The target was S-(hydroxymethyl)glutathione dehydrogenase from Enterobacterales, possibly a single domain of it: MHISFNLFLFKKAIEEELNIVEWNPNTEQLGEMRNEILKLNGDEDISEVEKIVFSIYKKPIKQMIFNGLDTSRASSLLAKINALPNKK

The starting binder was an antibody Fv: VH: QVQLQQSGPRLVRPSQTLSLTCAISGDSITSTSYLWSWIRQSPSRGLEWLGRTYYYQRWNNDYAVSVKSRITVNPDTSRNQFTLQLNSVTPEDTALYYCARFNVLVNEEYFDYWGQGTLVTVSS VL: QSALTQPASVSGSPGQSITISCTGTSSDDDYEMLVSWYQQHPDKAPKVLLYDNSERASGVSSRFSGSKSGNTASLTISGLQAEDQADYHCSSKADDTTQVFGGGTKLTVL

The two are predicted to dock like this:
Amino acid sequence: MHISFNLFLFKKAIEEELNIVEWNPNTEQLGEMRNEILKLNGDEDISEVEKIVFSIYKKPIKQMIFNGLDTSRASSLLAKINALPNKK
Amino acid sequence: QVQLQQSGPRLVRPSQTLSLTCAISGDSITSTSYLWSWIRQSPSRGLEWLGRTYYYQRWNNDYAVSVKSRITVNPDTSRNQFTLQLNSVTPEDTALYYCARFNVLVNEEYFDYWGQGTLVTVSS
Amino acid sequence: QSALTQPASVSGSPGQSITISCTGTSSDDDYEMLVSWYQQHPDKAPKVLLYDNSERASGVSSRFSGSKSGNTASLTISGLQAEDQADYHCSSKADDTTQVFGGGTKLTVL
Repeated sequence: MHISFNLFLFKKAIEEELNIVEWNPNTEQLGEMRNEILKLNGDEDISEVEKIVFSIYKKPIKQMIFNGLDTSRASSLLAKINALPNKK
Repeated sequence: QVQLQQSGPRLVRPSQTLSLTCAISGDSITSTSYLWSWIRQSPSRGLEWLGRTYYYQRWNNDYAVSVKSRITVNPDTSRNQFTLQLNSVTPEDTALYYCARFNVLVNEEYFDYWGQGTLVTVSS
Repeated sequence: QSALTQPASVSGSPGQSITISCTGTSSDDDYEMLVSWYQQHPDKAPKVLLYDNSERASGVSSRFSGSKSGNTASLTISGLQAEDQADYHCSSKADDTTQVFGGGTKLTVL
């Protein structure tokens, strides 16, 4: 499946922040995820991002298992997303 | 106004490395809105996308499968330019080479500025 | 998709409309082909006409329009003029990280 390069970069940012190894979201799912994640203010636990992603994708996602991951915040992902090009 | 100005040798011998430079004016090579690309054109293959470099979080590269083993595209931020290196060339690499800027704004993805083109001949 | 197929040539008379096709190889239900179109006059670099299948680039005449149905994108040129005689190229993603061009179409205006 081929998505826009802008959405591909968004998908990679999610994969890095959530340590996703294998998944195949489509354009509609990625767009919805981006819209919902952008509603966050950044102080949220990374688990809030995971809830958004899993509720939209609705399929099993393979992630790397981490100890200590629960200290991550949404702000790192939001910074990556806000660095993506936007319409002007 | 954005301009892409190409330079480099026009004749290269087989087995040598083809090297071209694309200098950018009116924009920064580190802009996250753009991908900096090399494309070539020949009568037998038409337009052929070769690869690109771009800055997002870090410098990244993507290359066409057909040339992936021989190609390198490098940014030079101090000179605001990027280069193409294509190793081990053969006469099949004879083509008109373009650099081009690829726009990646949401829902607005296309090649918007092109260099003037450099015809490179690979011959003994 | 790894290839884009265009007709090698098309022709038309001044004032007529012509359509150039660009067909990808994918028919996946989740597939969304996003095509951009370029005009190239002899000895000049390509110039973008359309992107996102149907959006005109800045300064491009409304005589140029685009559409997509399934895995086939189409460029339509209405009110054909002599200066429309050129090569026309489509481009889309080949995979998540690479681009591809169609083989090109030579438009002759008779």

Binder residues are prefixed H: (heavy chain) or L: (light chain), target residues have no prefix, and numbering is sequential along each chain. Nothing was measured: the structures were predicted, and each effect was judged from the model's assessment of the interface.

The site joined the target's N-terminal loop and adjacent helix to a helix end and loop near its C-terminus. Initially, Phe5 was surrounded by H:Leu35, H:Arg52, H:Tyr54, H:Val104 and H:Glu109, while Phe8 lay against L:Asp96 and L:Thr97. H:Tyr56 bridged the two regions, touching Leu9, Ala83 and Leu84 and hydrogen bonding to the Lys80 backbone. Each design was compared with its parent, the best sequence up to that point.

Design 1 changed H:asparagine 107 to aspartate, and predicted binding was stronger. In this CDR-H3 position, asparagine had no consistent contact and aspartate only grazed Ser4. Elsewhere, L:Asp96 gained a hydrogen bond to the Ile3 backbone, while H:Val104, H:Leu105 and H:Glu109 lost contacts with Asn6, Pro85 and Ser4, respectively. This exchange did not clearly explain the gain. The design became the parent.

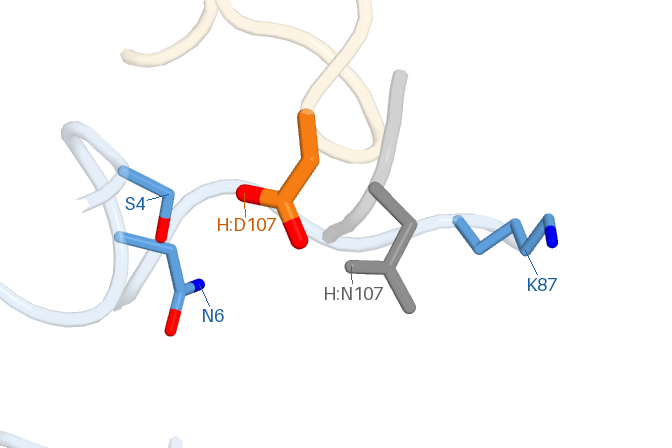
H:asparagine 107 (old side chain, gray) to aspartate (new, orange), with target residues Ser4, Asn6 and Lys87 in blue. Here and below, any dashes link polar atoms that lie close in one sampled model; the text follows the consensus of the predictions, so the two can differ.

Design 2 changed H:leucine 35 to methionine and H:aspartate 107 to glutamine; predicted affinity was much lower. Methionine preserved the CDR-H1 contact with Phe5, but glutamine lost the light touch on Ser4. Other CDR-H3 residues gained contacts with Asn6 and Pro85 as the light chain lost some with His2 and Ile3. A more flexible side chain beside Phe5, the missing charge, or both may have been responsible.

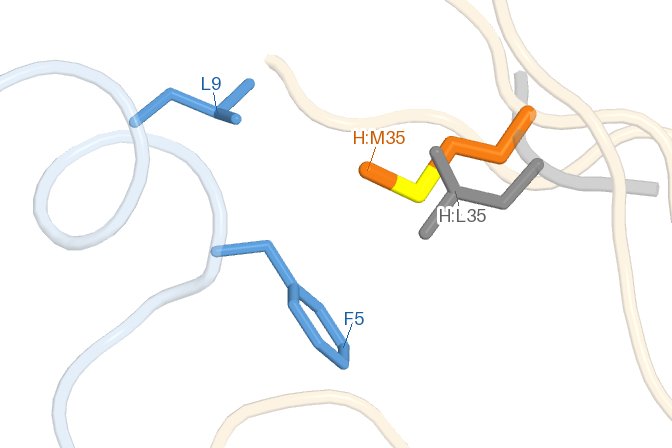
H:leucine 35 to methionine, shown with Phe5 and Leu9.

Design 3 combined L:leucine 34 to phenylalanine, L:alanine 94 to glutamate and L:aspartate 96 to arginine, and was computed to be highly unfavorable. In the parent's CDR-L3, the L:Ala94 backbone hydrogen bonded to His2, and L:Asp96 engaged Ile3 and Phe8. L:Leu34 in CDR-L1 had no regular partner. The larger side chains may have crowded the target's N-terminus, but the variant could not be placed reliably.

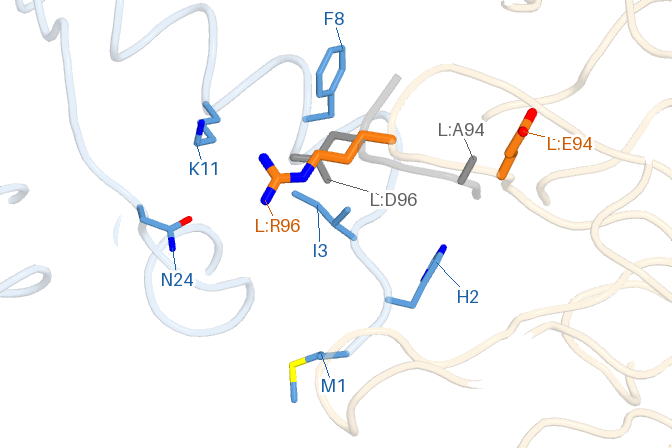
L:aspartate 96 to arginine and L:alanine 94 to glutamate, with His2, Ile3, Phe8 and Lys11.

In design 4, H:tyrosine 56 to lysine and L:aspartate 30 to valine made predicted binding much weaker. No dependable bound arrangement emerged. L:Asp30 had only brushed Met1, whereas the CDR-H2 tyrosine had rested on Leu9, Ala83 and Leu84. Exchanging its ring for a flexible, charged side chain on that nonpolar patch was the likelier cause, though it was not tested alone.

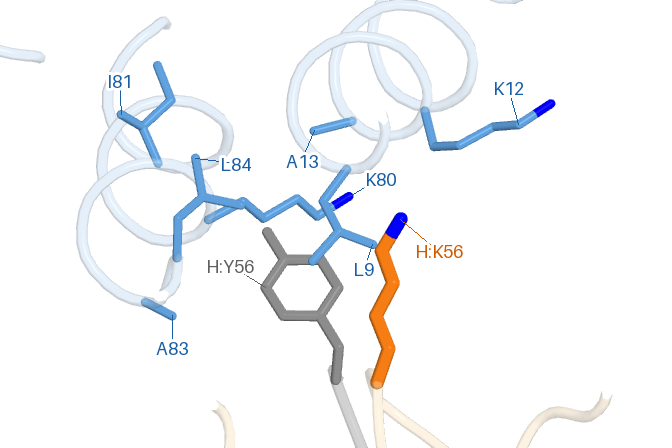
H:tyrosine 56 to lysine, laid onto the parent's pose, with Leu9, Lys80, Ala83 and Leu84.

Design 5 changed only H:arginine 52 to glycine, and predicted affinity was far lower. This CDR-H2 arginine made just a marginal contact with Phe5 in the parent, too little to explain the loss, and the variant's placement was uncertain. Because glycine removes the side chain and loosens the backbone, the arginine may have been supporting the shape of the binding surface.

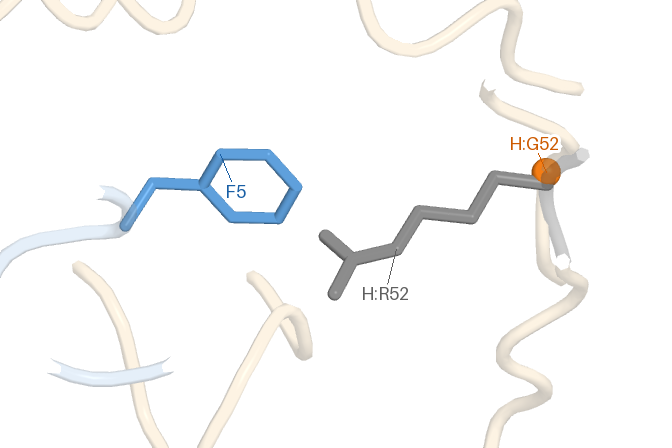
H:arginine 52 to glycine, shown with Phe5.

Design 6, L:aspartate 96 to isoleucine, was computed to be unfavorable. Isoleucine still lay against Phe8, but its hydrocarbon side chain could not reproduce the hydrogen bond to the Ile3 backbone. A new contact between H:Val106 and Asn6 did not compensate. A small polar group therefore seemed better suited to this stretch of target backbone, despite the aromatic neighbor.

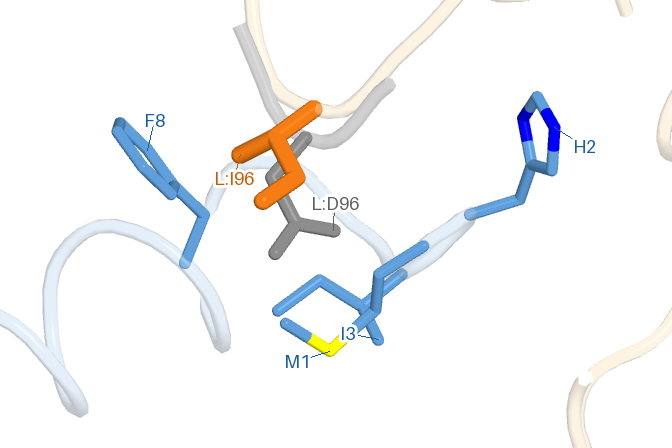
L:aspartate 96 to isoleucine, with Met1, His2, Ile3 and Phe8.

Design 7 changed H:valine 104 to isoleucine, H:aspartate 107 to asparagine and H:glutamate 109 to alanine. Predicted binding was much weaker, and the new contacts could not be assigned with confidence. H:Val104 had fitted against Phe5 and Pro85, and H:Glu109 had hydrogen bonded to the Phe5 backbone, which an alanine side chain cannot do. That loss, extra bulk at H:104 and the reversal of design 1 could each have contributed.

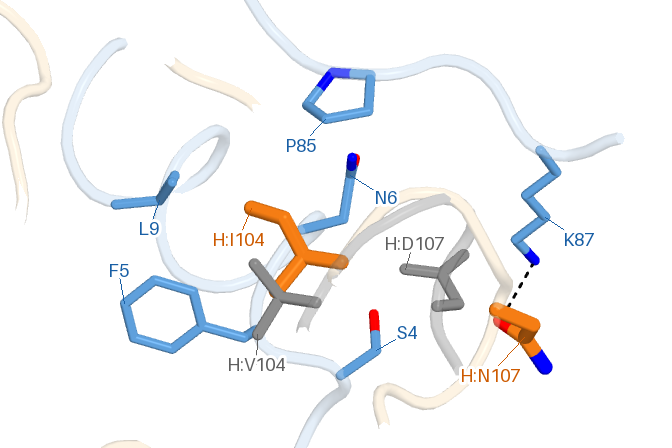
H:valine 104 to isoleucine and H:aspartate 107 to asparagine, with Ser4, Phe5, Asn6 and Pro85.

With H:glutamate 109 to aspartate, L:alanine 94 to glutamate and L:aspartate 96 to phenylalanine, design 8 had much lower predicted affinity. The original residues had formed hydrogen bonds with Phe5, His2 and Ile3, respectively. The shorter acid may have fallen short of Phe5, and phenylalanine lacked a polar group for Ile3, but there was no trustworthy model of the complex to confirm either idea.

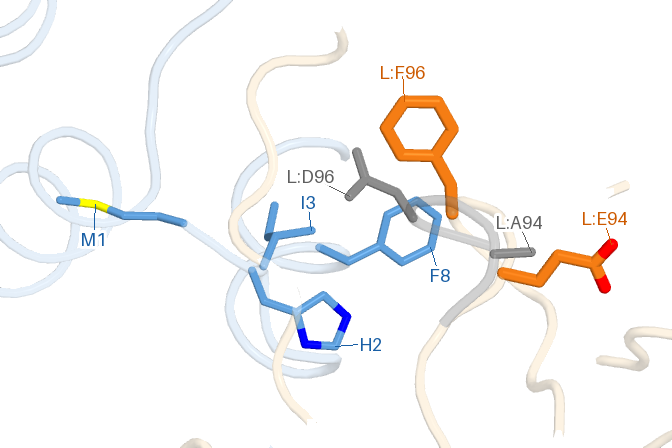
L:aspartate 96 to phenylalanine and L:alanine 94 to glutamate, with His2, Ile3 and Phe8.

Design 9 brought together H:tyrosine 56 to histidine, L:aspartate 30 to serine and L:aspartate 96 to asparagine, a set computed to be strongly unfavorable. Histidine kept the contacts with Leu9, Ala83 and Leu84 but lost the Lys80 hydrogen bond, and L:Gln1 lost its bond to His2. Serine still skimmed Met1, while asparagine retained Ile3 and Phe8 and added a bond to the Met1 backbone. These modest differences explained the large drop poorly; a smaller, more polar ring or the loss of negative charge may have mattered.

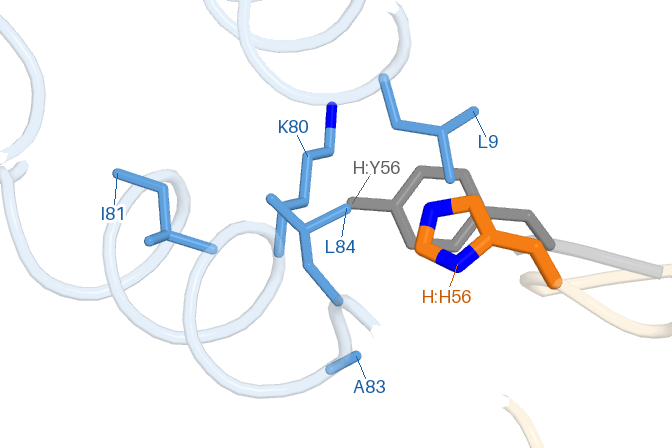
H:tyrosine 56 to histidine, with Leu9, Lys80, Ala83 and Leu84.

Design 10 paired H:tyrosine 56 to arginine with L:alanine 94 to glutamate, and predicted binding was far weaker. The model settled on no convincing complex. Arginine put a charge where tyrosine had covered the nonpolar patch, and glutamate added bulk and charge where the backbone had met His2. Either could have disturbed the fit.

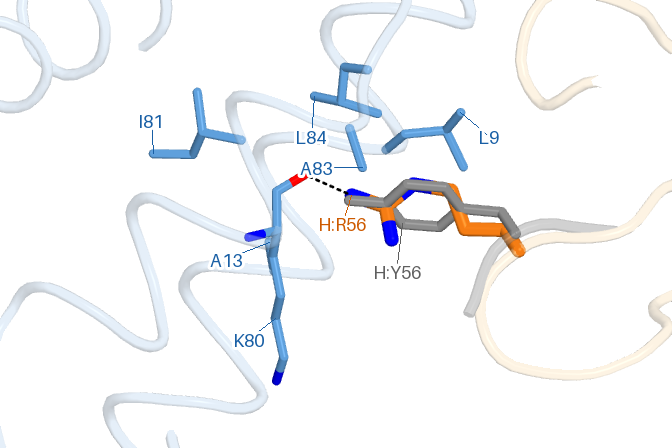
H:tyrosine 56 to arginine, with Leu9, Ala13, Lys80, Ala83 and Leu84.

For design 11, L:lysine 93 to alanine and L:aspartate 96 to tyrosine gave much lower predicted affinity. Shortening the lysine removed its contact with His2, and the L:Gln1 hydrogen bond to that residue also disappeared. Tyrosine touched Ile3 and Phe8 without the aspartate's hydrogen bond. Together, the changes appeared to loosen the light chain's hold on the N-terminal loop.

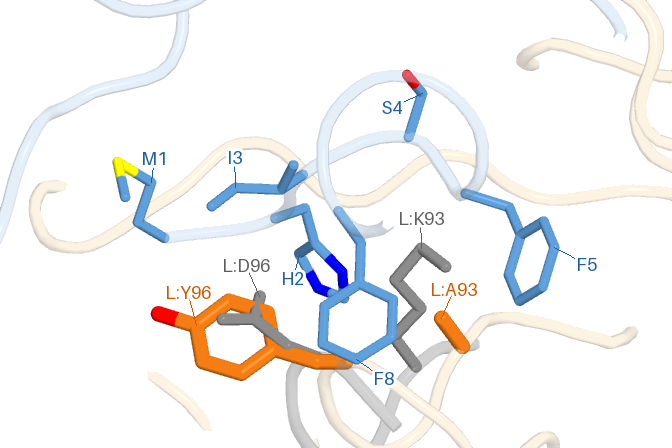
L:aspartate 96 to tyrosine and L:lysine 93 to alanine, with His2, Ile3 and Phe8.

Design 12 changed H:tyrosine 56 to phenylalanine, H:glutamine 57 to threonine and H:valine 106 to aspartate; predicted affinity was higher. Phenylalanine still covered Leu9, Ala83 and Leu84, and leaned on Lys80 in place of the hydrogen bond. Threonine also settled against Lys80, which glutamine had scarcely reached. Valine had contacted Asn86 and Lys87, whereas aspartate only brushed them and Pro85. Closer packing at Lys80 or an acid near Lys87 may have helped, but the effects were not separated. All three changes passed into the new parent.

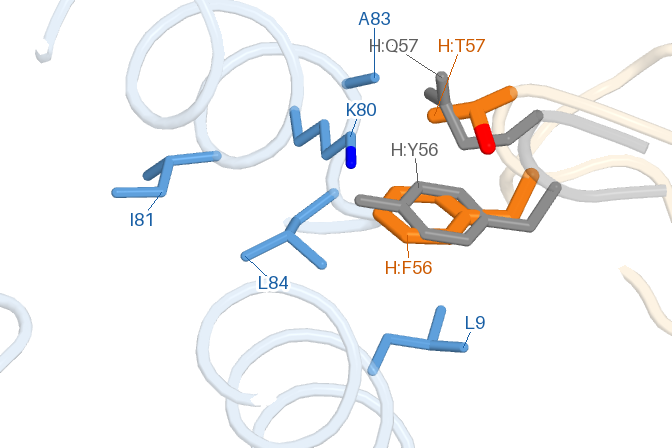
H:tyrosine 56 to phenylalanine and H:glutamine 57 to threonine, with Leu9, Lys80, Ala83 and Leu84.

Design 13 carried H:leucine 105 to isoleucine, L:alanine 94 to leucine and L:aspartate 96 to arginine, and was computed to be very unfavorable. Packing between H:105 and Lys87 became marginal, and the two light-chain positions lost their hydrogen bonds to His2 and Ile3. Arginine kept the Phe8 contact but sat near Lys11, where like charges probably repelled. H:Asp107 gained a hold on Ser4, while H:Arg52 lost its packing against Phe5.

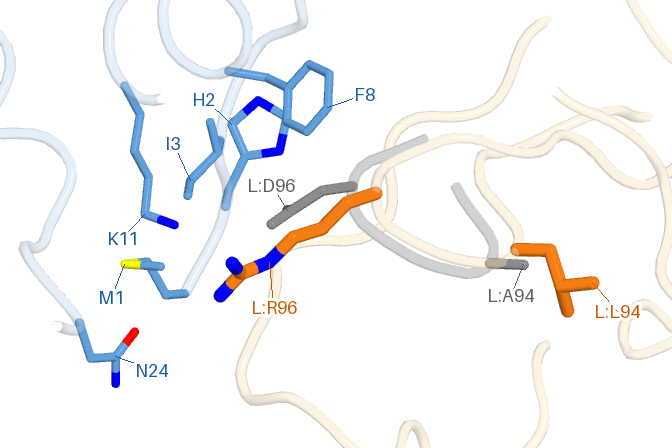
L:aspartate 96 to arginine and L:alanine 94 to leucine, with His2, Ile3, Phe8 and Lys11.

In design 14, H:aspartate 106 to serine left predicted binding essentially unchanged. Serine rested against Lys87, replacing the aspartate's glancing contacts with Pro85, Asn86 and Lys87. A negative charge thus seemed dispensable here, at least when another small polar residue took its place. The parent was retained.

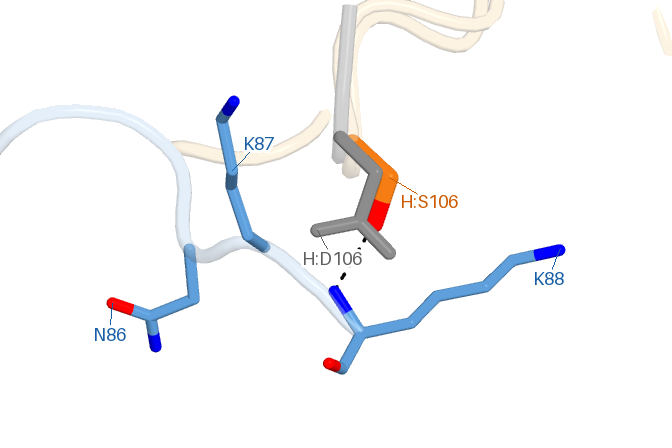
H:aspartate 106 to serine, with Asn86, Lys87 and Lys88.

Design 15 changed L:aspartate 96 to tyrosine alone, and predicted affinity was lower. The ring lay against Ile3 and Phe8, but the hydrogen bond to Ile3 was lost. Elsewhere, H:Asp107 gained packing with Ser4 and H:Arg52 lost it with Phe5. As with isoleucine, added nonpolar surface apparently did not make up for the small acidic side chain.

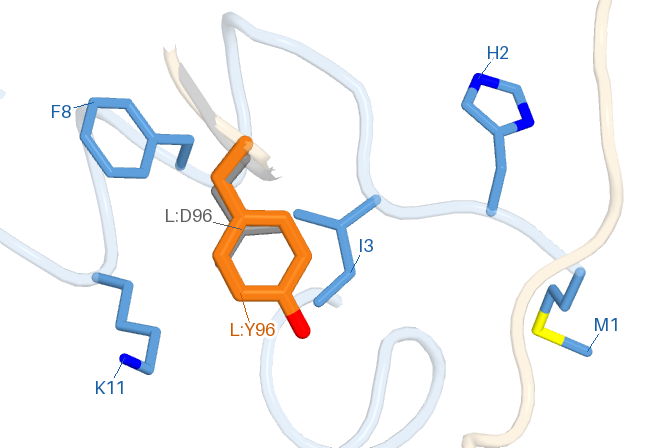
L:aspartate 96 to tyrosine, with Ile3, Phe8 and Lys11.

Design 16 combined H:tyrosine 54 to threonine, L:aspartate 28 to glutamate and L:alanine 94 to lysine, and predicted binding was much weaker. The CDR-H2 tyrosine had spanned Phe5 and Leu9, whereas threonine reached only Phe5. Glutamate lost a faint contact with His2, lysine preserved the backbone bond to His2, and L:Asp29 gained a hydrogen bond to Met1. Reduced coverage of the helix was a plausible cause, although the light-chain changes could not be excluded.

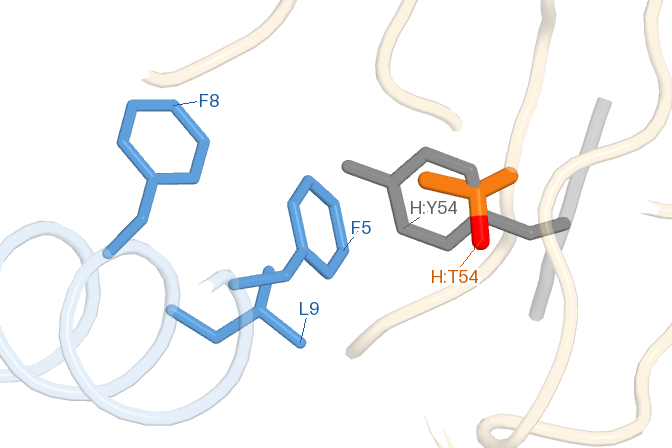
H:tyrosine 54 to threonine, with Phe5, Phe8 and Leu9.

Design 17, H:phenylalanine 56 to tyrosine with L:serine 92 to asparagine, was computed to be favorable. Tyrosine kept the ring's contacts and restored the hydrogen bond to the Lys80 backbone. Neither residue at L:92 engaged the target consistently, and L:Asp96 lost its bond to Ile3, so that bond was apparently not essential. The hydroxyl offered the simplest explanation, but an indirect effect of asparagine on CDR-L3 remained possible. Both changes were kept.

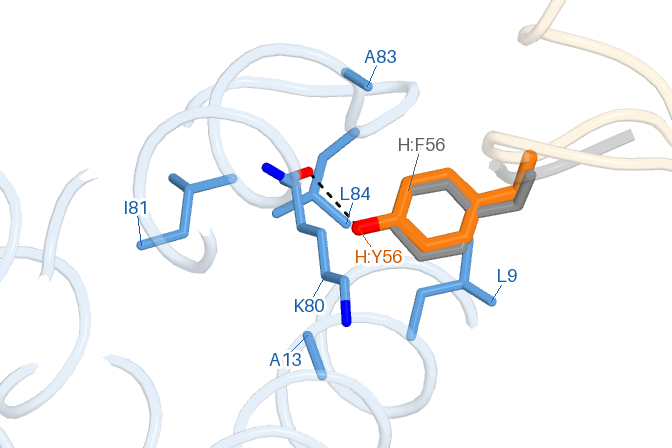
H:phenylalanine 56 to tyrosine, with Leu9, Lys80, Ala83 and Leu84.

Design 17 ranked highest in the series: VH: QVQLQQSGPRLVRPSQTLSLTCAISGDSITSTSYLWSWIRQSPSRGLEWLGRTYYYTRWNNDYAVSVKSRITVNPDTSRNQFTLQLNSVTPEDTALYYCARFNVLDDEEYFDYWGQGTLVTVSS VL: QSALTQPASVSGSPGQSITISCTGTSSDDDYEMLVSWYQQHPDKAPKVLLYDNSERASGVSSRFSGSKSGNTASLTISGLQAEDQADYHCSNKADDTTQVFGGGTKLTVL

It differed from the start by H:glutamine 57 to threonine, H:valine 106 to aspartate, H:asparagine 107 to aspartate and L:serine 92 to asparagine. Its predicted binding was much stronger than that of the starting Fv, and its interface was modelled with moderate confidence.

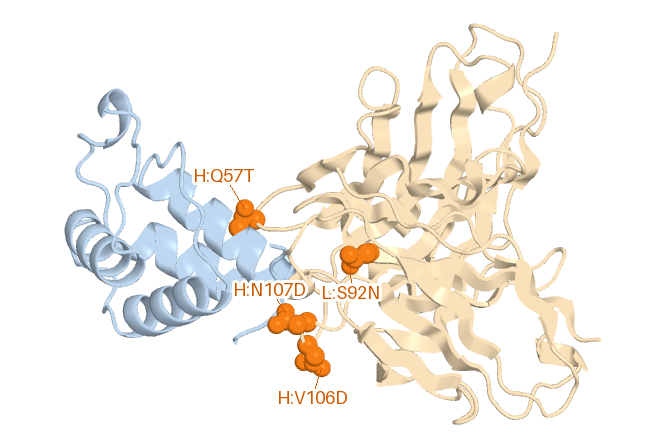
The whole final complex, with the target in pale blue, the binder in pale orange and side chains that differ from the start as orange spheres.

Overall, the predictions favored a largely aromatic and aliphatic center with polar edges. H:Leu35, H:Arg52, H:Tyr54 and H:Val104 enclosed Phe5, with H:Glu109 reaching its backbone. Tyrosine or phenylalanine suited H:56, over Leu9, Lys80, Ala83 and Leu84, and the best design paired tyrosine with H:Thr57. In CDR-H3, aspartate was preferred to asparagine at H:107, where it ultimately touched Ser4 and hydrogen bonded to Asn86, while H:106 accepted aspartate or serine. On the light chain, L:Glu32 and L:Lys93 held the N-terminal loop, and the small polar L:Asp96 and L:Thr97 met Phe8.

The clearest choices to avoid, each computed to be unfavorable alone, were glycine at H:52 and isoleucine or tyrosine at L:96. On the less direct evidence of combined changes, the predictions also disfavored lysine, arginine or histidine at H:56, a positive charge at L:96, residues larger than alanine at L:94, and shorter side chains at H:54, H:109 or L:93.